The starting design is a 64-residue minibinder set against a bacterial nucleotidyltransferase. Every structure and effect described here is a computed prediction, not a measurement.

Target sequence: MQGDSIRVTLLVTAVFQRLGIPYAVGGSLSSSVHGVMRSTLDVDILADMRMEHIQPFVAALSAEFYADDEMITGAIMHRTSFNLIHYATAFKVDVFIPKLRDFDRMQLGRSARSIIIADPEQSVYVTSPEDIILSKLEWYRMGDEVSDRQWRDILGVLRMKSGLLDLTYLHRWAKELGVEDLLERLLKDI

Starting design: RREEARRVLPLFAAQSQRSRRAGPSSFRNSTADVLYAYLQKNKEYLPPEDRALFEALAEQYEAR

Here is the predicted structure of the unmutated complex.
């Protein structure tokens, strides 16, 4: 899982980079970069993909990935998401189009390059640890707050980054996202 | 089109036999869900024997 998902992620992010599409890798891979080991899960990428990118994006990936241009068109128009599936490994990459809200712009603007392969060195833009916590809290709430694994993953990021997080930023955006109660619970558990 | 459908079918066959829960979220589909939707839309591009295979797998998948 880990080696395959990283390699598959690099195949996709290389195309985002080449086409000038701003992006940030999130989900389980970003948690791993910030110190939390995860089981095999889908790879999530926030990408400011636009209609003019569809044809070159699909053309670049179609040899190795299932990539449905109708699905991608719909995702861009409705600001939702689309899937890519790497034929050789069956790994799914979920690409999310930024919503019309300040948090999504903040997430992209706050992303930073992180090394995910050491030799040769390769890096991708990764969601900040604060934004990983915030987005995972939002997903946790949307999933009816039942996943102990998701909760422990969020705690792991908090603990690994203890003392390094911008707590003012976390509280502000947790309030804006409607998850401040969950953030308070997390902070009591560290 | 036809080449893509032929590449997707064995992937669906493998993924649909796994008992997978992607999680309790309406905005996340499993890999099998994605491949199923594609093949339902594009099964006319499969050769007859592959189309029959897909329809058998789809019947089992839908019964879950």
């Amino acid at each position: 899982m880990q080696g395959d998902s990283i390699r598959v992620t690099l195949l996709v992010t290389a195309v985002f980079q080449r086409l000038g599409i701003p992006y940030a890798v999130g989900g389980s891979l970003s948690s791993s970069v910030h110190g939390v080991m995860r089981s095999t899960l889908d790879v999530d990428i926030l990408a400011d993909m636009r209609m003019e990118h569809i044809q070159p994006f699909v053309a670049a990936l179609s040899a190795e990935f299932y990539a449905d241009d109708e699905m991608i068109t719909g995702a861009i128009m409705h600001r939702t998401s689309f899937n890519l599936i790497h034929y050789a490994t069956a790994f799914k990459v979920d690409v999310f189009i930024p919503k019309l809200r300040d948090f999504d712009r903040m997430q992209l603007g706050r992303s930073a390059r992180s090394i995910i392969i050491a030799d040769p060195e390769q890096s991708v833009y990764v969601t900040s640890p604060e934004d990983i916590i915030l987005s995972k809290l939002e997903w946790y709430r949307m999933g009816d707050e039942v996943s102990d694994r998701q909760w422990r993953d969020i705690l792991g990021v908090l603990r690994m980054k203890s003392g390094l997080l911008d707590l003012t930023y976390l509280h502000r955006w947790a309030k804006e996202l409607g998850v401040e109660d969950l953030l308070e619970r997390l902070l009591k558990d560290i | 089109r036809r080449e893509e459908a032929r590449r997707v079918l064995p992937l669906f066959a493998a993924q649909s036999q796994r008992s997978r829960r992607a999680g309790p979220s309406s905005f996340r589909n499993s890999t099998a869900d994605v491949l199923y939707a594609y093949l339902q839309k594009n099964k006319e591009y499969l050769p007859p024997e592959d189309r029959a295979l897909f329809e058998a797998l789809a019947e089992q998948y839908e019964a879950r």

The binder meets the target with two helices and the loop between them. On its first helix, E4 rests on target Y66, R7 and L11 lie against target Y87, and L11 and Q15 reach target A90. R7 also hydrogen-bonds to the backbone of target A63. In the loop, F27 sits on target W139 and M142, R28 forms salt bridges with target D44 and D94, and the N29 backbone hydrogen-bonds to target K92. On the second helix, T31, V34 and L35 cover target I85, V34 also meets target N83, V34 and Y38 touch target Y66, and K41 pairs with target E70. All changes below are in the binder.

## Round 1: E4->L and N42->H

Relative to the starting design, E4->L and N42->H are predicted to strengthen the interaction. Position 4 still rests on target Y66, where leucine plausibly suits the aromatic ring better than charged glutamate. H42 grazes target D68 and E70, whereas N42 had no stable contact. Binder Y38 gains target D68, and L11 leaves target A90. Both changes enter the running best.

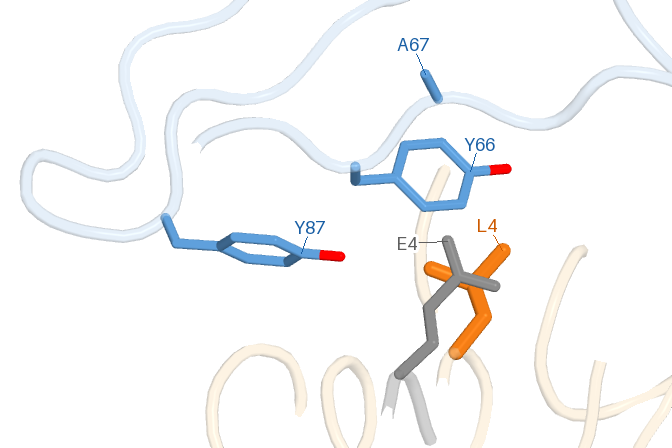
E4->L near target Y66, A67 and Y87, with the old side chain gray, the new one orange and target residues blue. The close-ups each come from a single predicted structure, whose polar contacts are dashed; the text follows the consensus of the predictions, so the two can differ.

## Round 2: R7->K and K43->S

R7->K and K43->S render the binder neither more nor less potent in prediction. Lysine keeps the positive charge and long aliphatic stem of arginine, and lies against target Y87 in the same way. Position 43, on the second helix, makes no lasting contact with either side chain. Neither change is kept.

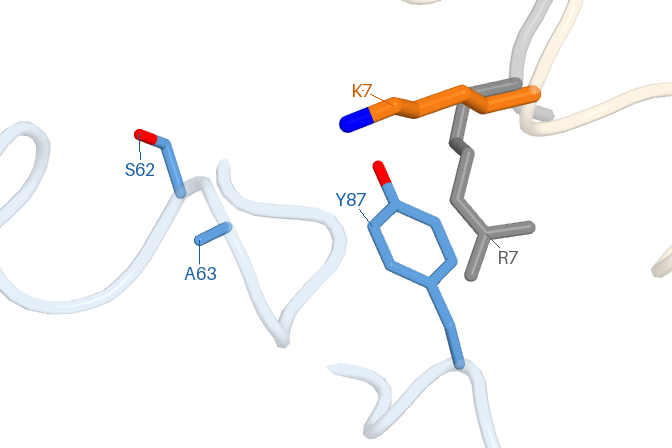
R7->K beside target S62, A63 and Y87.

## Round 3: R28->K and Y38->F

R28->K and Y38->F, placed in the running best, leave modelled binding about where it was. The loop lysine keeps the salt bridge to target D44, trades target D94 for D42 and touches target W139. F38 covers target Y66 and D68 as tyrosine did, suggesting that the ring matters more than its hydroxyl. Binder R1 gains salt bridges to target D68 and D69, with no net benefit. The running best stands.

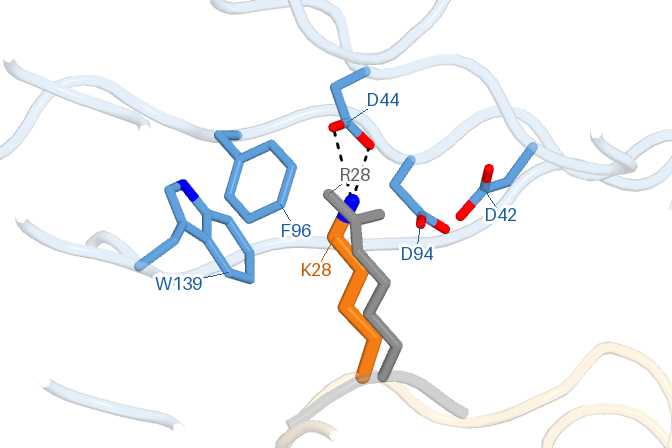
R28->K among target D42, D44, D94, F96 and W139.

## Round 4: R28->N and V34->A

With R28->N and V34->A, predicted affinity falls. The variant cannot be placed reliably on the target, so its contacts are unknown. Asparagine lacks the charge that paired R28 with target D44 and D94, and alanine offers less bulk where V34 met target Y66, N83 and I85. Either loss could contribute, and both changes are discarded.

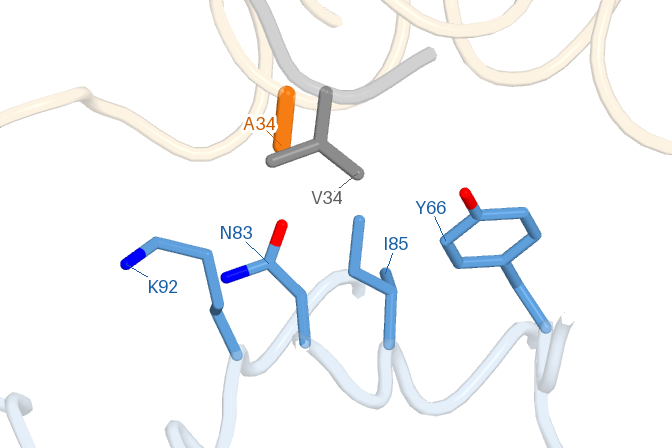
V34->A with target Y66, N83, I85 and K92.

## Round 5: R7->K and A22->Y

Relative to the running best, R7->K and A22->Y make the computed interaction stronger. K7 again lies on target Y87, and loop position 22 has no persistent contact before or after. Nearby, binder N29 adds a side-chain hydrogen bond to target K92, while R28 loses its salt bridges. R7->K was part of a neutral pair in round 2, so Y22 may act indirectly through the loop, though it is not tested alone. Both changes are carried forward.

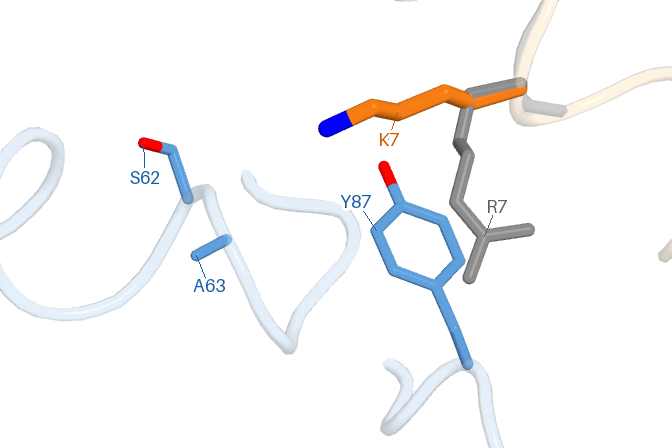
R7->K next to target S62, A63 and Y87.

## Round 6: V8->T and N29->H

V8->T and N29->H are expected to render the binder less potent. On the first helix, V8 rested against target Y66, which the more polar threonine only brushes. H29 retains the backbone hydrogen bond to target K92 but loses the side-chain one, perhaps because its ring cannot match the geometry of the amide. Binder L35 gains contact with target Y66, but the pair is dropped.

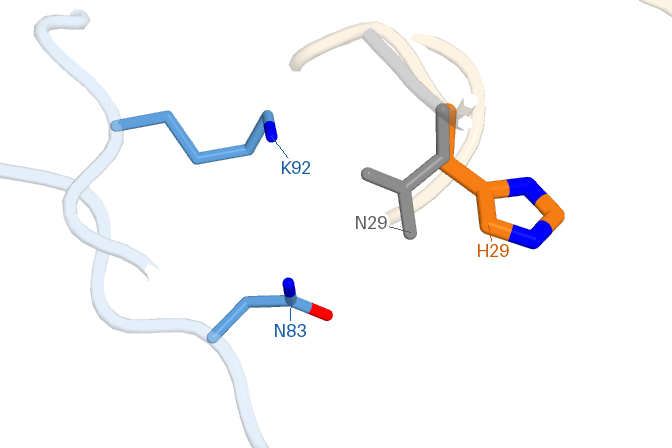
N29->H facing target N83 and K92.

## Round 7: K7->M and L11->E

Introduced into the running best, K7->M and L11->E shift predicted binding very unfavorably. Both original residues lay against target Y87, and the variant has no dependable bound position. Glutamate would put a charge on a largely nonpolar patch, a likely cost, although the loss of lysine at position 7 may also matter. Neither change is retained.

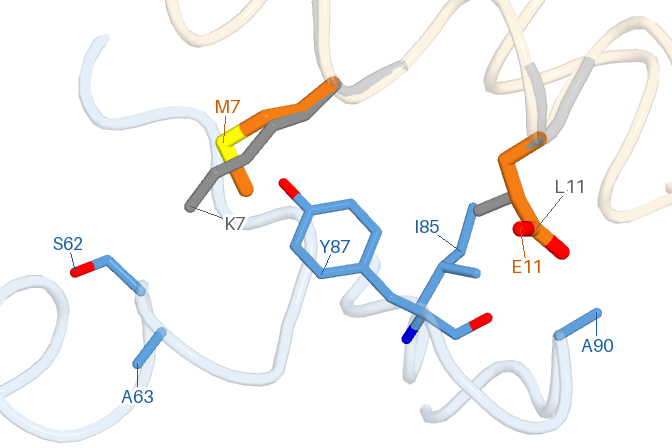
L11->E and K7->M near target S62, A63, I85, Y87 and A90, with the variant laid onto the earlier design's pose.

## Round 8: R1->N and Y45->R

With R1->N and Y45->R, predicted affinity improves. The N-terminal R1 had a salt bridge to target E70 that asparagine gives up, and position 45 on the second helix shows no stable contact in either form. Binder L35 gains target Y66, while L4 and V8 slip away from it. These contacts do not explain the gain. Both changes join the running best.

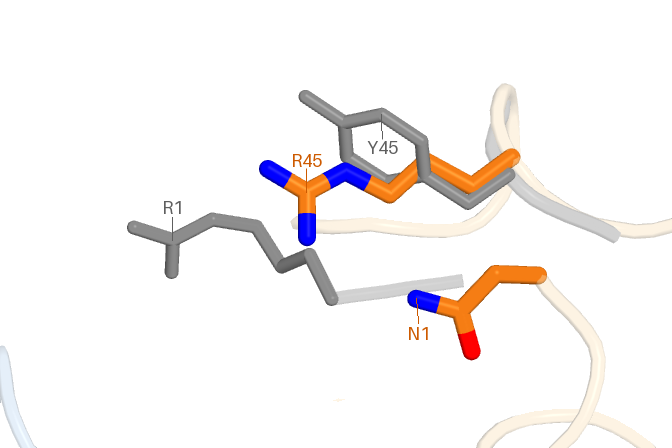
R1->N and Y45->R, with the old binder laid onto the new pose and no target residue close enough to be drawn.

## Round 9: V8->A and T31->V

Compared with the running best, V8->A and T31->V strengthen the modelled interaction. A8 settles against target Y66, which V8 was only skimming. V31 gives up threonine's hydrogen bond to the backbone of target A90, but keeps target I85 and adds contact with target K92. Binder L4 now meets target Y66 and D68, and L11 reaches target I85. A smaller residue at 8 and a nonpolar one at 31 may together let the helices seat more closely. Both are adopted.

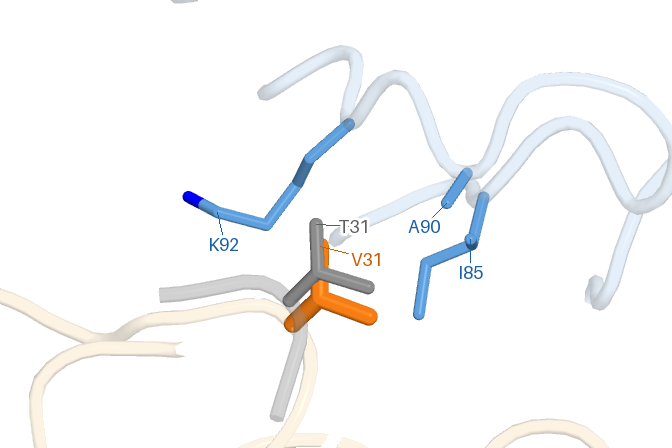
T31->V against target I85, A90 and K92.

## Round 10: Y22->T and R28->A

Y22->T and R28->A lower the binder's predicted potency. Neither loop position holds a lasting target contact before or after. However, binder F27 loses target G143, and N29 loses the side-chain hydrogen bonds it now makes to target N83 and K92. The cost may therefore come from an altered loop shape. The running best is unchanged.

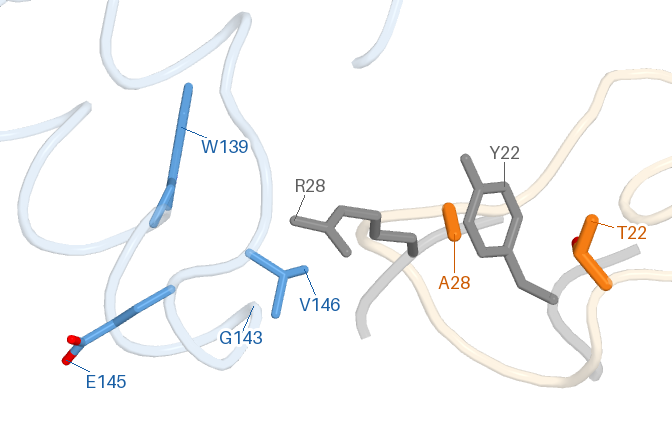
R28->A and Y22->T, shown with target W139, G143, E145 and V146.

## Round 11: V34->I and D50->N

V34->I and D50->N, applied to the running best, shift computed binding unfavorably. Isoleucine keeps valine's contacts with target Y66, N83 and I85 and extends to target K92, while binder N29 loses its side-chain hydrogen bonds to N83 and K92. The extra methylene may crowd that polar site. Position 50, on the third helix, stays off the interface. The pair is not kept.

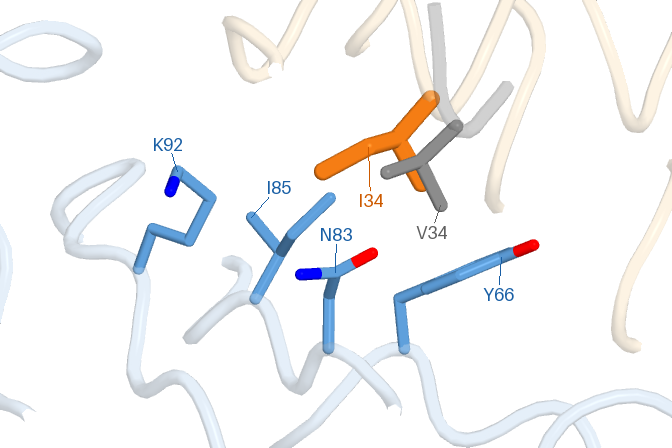
V34->I among target Y66, N83, I85 and K92.

## Round 12: S26->P and V34->I

With S26->P and V34->I, expected affinity weakens. Loop position 26 does not engage the target as serine or proline. I34 again reaches target K92, and binder N29 now loses its backbone hydrogen bond as well as those of its side chain. Binder R28 forms salt bridges with target D42 and D44, which apparently do not compensate. Both changes are set aside.

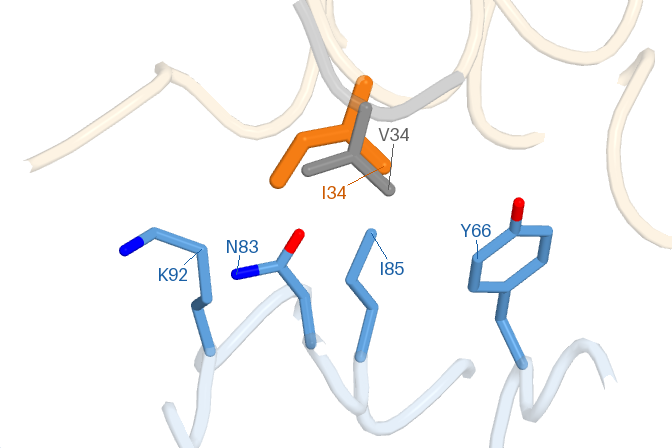
V34->I with target Y66, N83, I85 and K92.

## Round 13: Q17->D and S26->P

Against the running best, Q17->D and S26->P make the predicted interaction weaker. Position 17 on the first helix remains out of contact, and P26 just grazes target M142. Binder R28 again pairs with target D42 and D44, and N29 again loses its side-chain hydrogen bonds. As this happens without I34, proline may itself disturb the loop, though aspartate could also destabilize the preceding helix. Neither change goes forward.

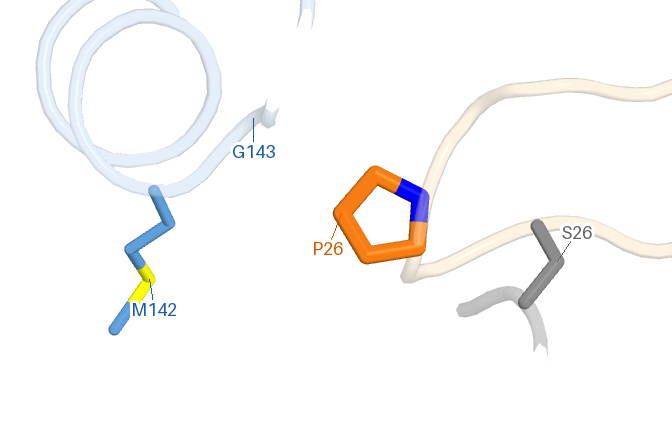
S26->P near target M142 and G143, with the old binder laid onto the new pose.

## Round 14: Y22->L and F27->N

Y22->L and F27->N leave the binder less potent in the model. Position 22 still does not engage the target. F27 spread across target W139, M142 and G143, whereas the small, polar asparagine keeps only W139, adding a hydrogen bond to its backbone. Binder R28 bridges to target D42, D44 and D94, and N29 loses its side-chain hydrogen bonds. The new polar contacts seem a poor exchange for the aromatic cover, and the pair is dropped.

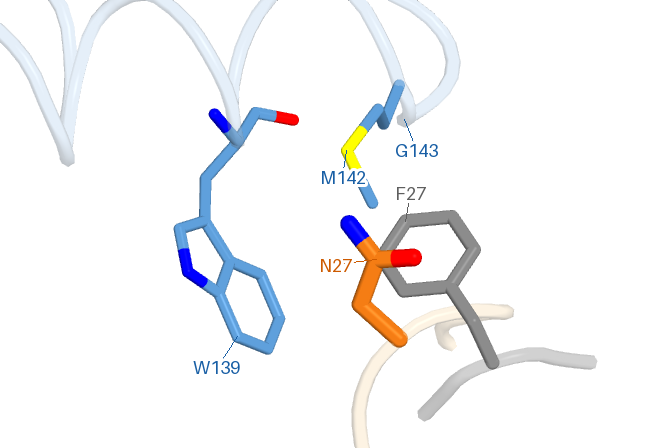
F27->N at target W139, M142 and G143.

## Round 15: L11->S and N29->R

L11->S and N29->R, placed in the running best, shift predicted binding sharply for the worse. Serine still touches target Y87 but no longer reaches target I85. R29 keeps only the backbone hydrogen bond to target K92 and brings a positive charge near that lysine. The binder moves on the target, and F27 loses target G143. Lost nonpolar packing and lost hydrogen bonds probably both contribute. Neither change is adopted.

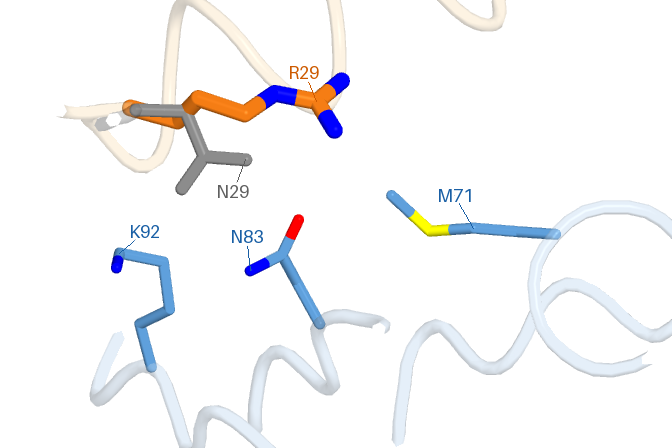
N29->R near target M71, N83 and K92.

## Round 16: L4->T and Y38->K

With L4->T and Y38->K, computed affinity declines. T4 keeps leucine's contacts with target Y66 and D68. K38 forms salt bridges with target D68 and E70 but gives up target Y66. Binder V34 also loses target Y66, K7 loses target Y87, and R45 loses a salt bridge it has acquired with target E70. Charge pairing at 38 appears not to replace the ring. The running best stands.

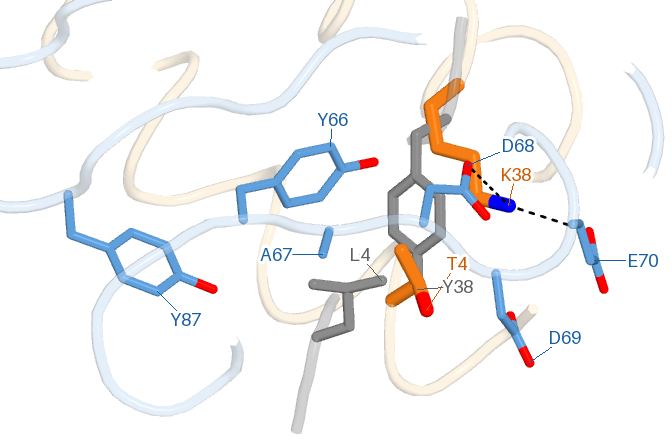
L4->T and Y38->K with target Y66, A67, D68, D69, E70 and Y87.

## Round 17: L4->F and S30->A

Relative to the running best, L4->F and S30->A make the predicted interaction far weaker. No reliable placement emerges, so any explanation is tentative. Phenylalanine may be too bulky where leucine met target Y66 and D68. S30 only skimmed target K92, but its hydroxyl may help start the second helix. Both changes are discarded.

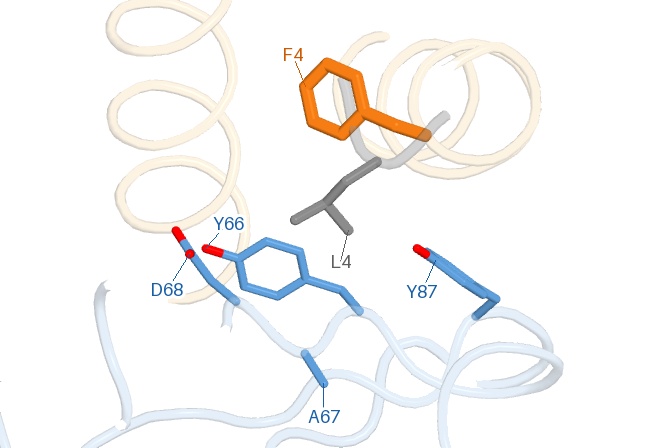
L4->F beside target Y66, A67, D68 and Y87.

## The final design

The overall best is the design from round 9, carrying R1->N, E4->L, R7->K, V8->A, A22->Y, T31->V, N42->H and Y45->R. It is predicted to bind far better than the starting design, and its interface is modelled with confidence.

Final design: NRELARKALPLFAAQSQRSRRYGPSSFRNSVADVLYAYLQKHKERLPPEDRALFEALAEQYEAR

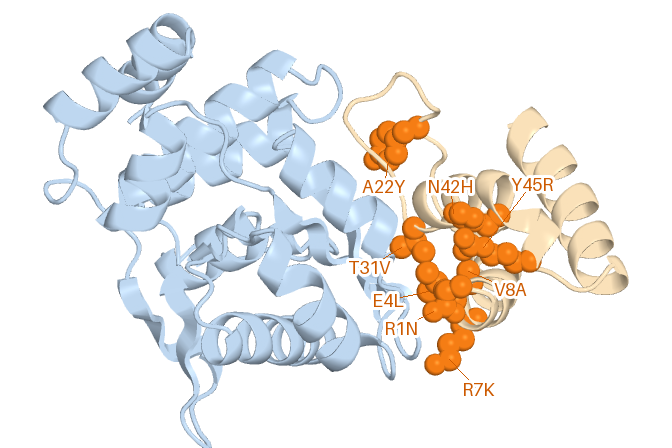
The whole final complex, with the target pale blue, the binder pale orange and side chains that differ from the start as orange spheres.

## What the target wants from a binder

Because changes come in pairs, preferences at single positions are inferences. The predictions favor close, mostly nonpolar cover of target Y66, I85 and Y87. On the binder's first helix, this means leucine at 4 and 11, a small residue at 8 and lysine or arginine at 7, with Q15 resting on target A90. On the second, it means valine at 31 and 34, leucine at 35 and an aromatic ring at 38. At the edge, binder K41, H42 and R45 supply basic or hydrogen-bonding partners for target E70.

In the binder's loop, the predictions favor phenylalanine at 27 against target W139, M142 and G143, and asparagine at 29 hydrogen-bonded to target N83 and K92. Tyrosine at 22 is worth retaining despite its lack of contact. Salt bridges from position 28 appear dispensable, and do not rescue variants in which N29 loses its side-chain bonds.

The predictions argue against polar or charged residues at 11, 27 and 38, larger side chains at 29, proline at 26, and either alanine or isoleucine at 34. Phenylalanine at 4 is also suspect.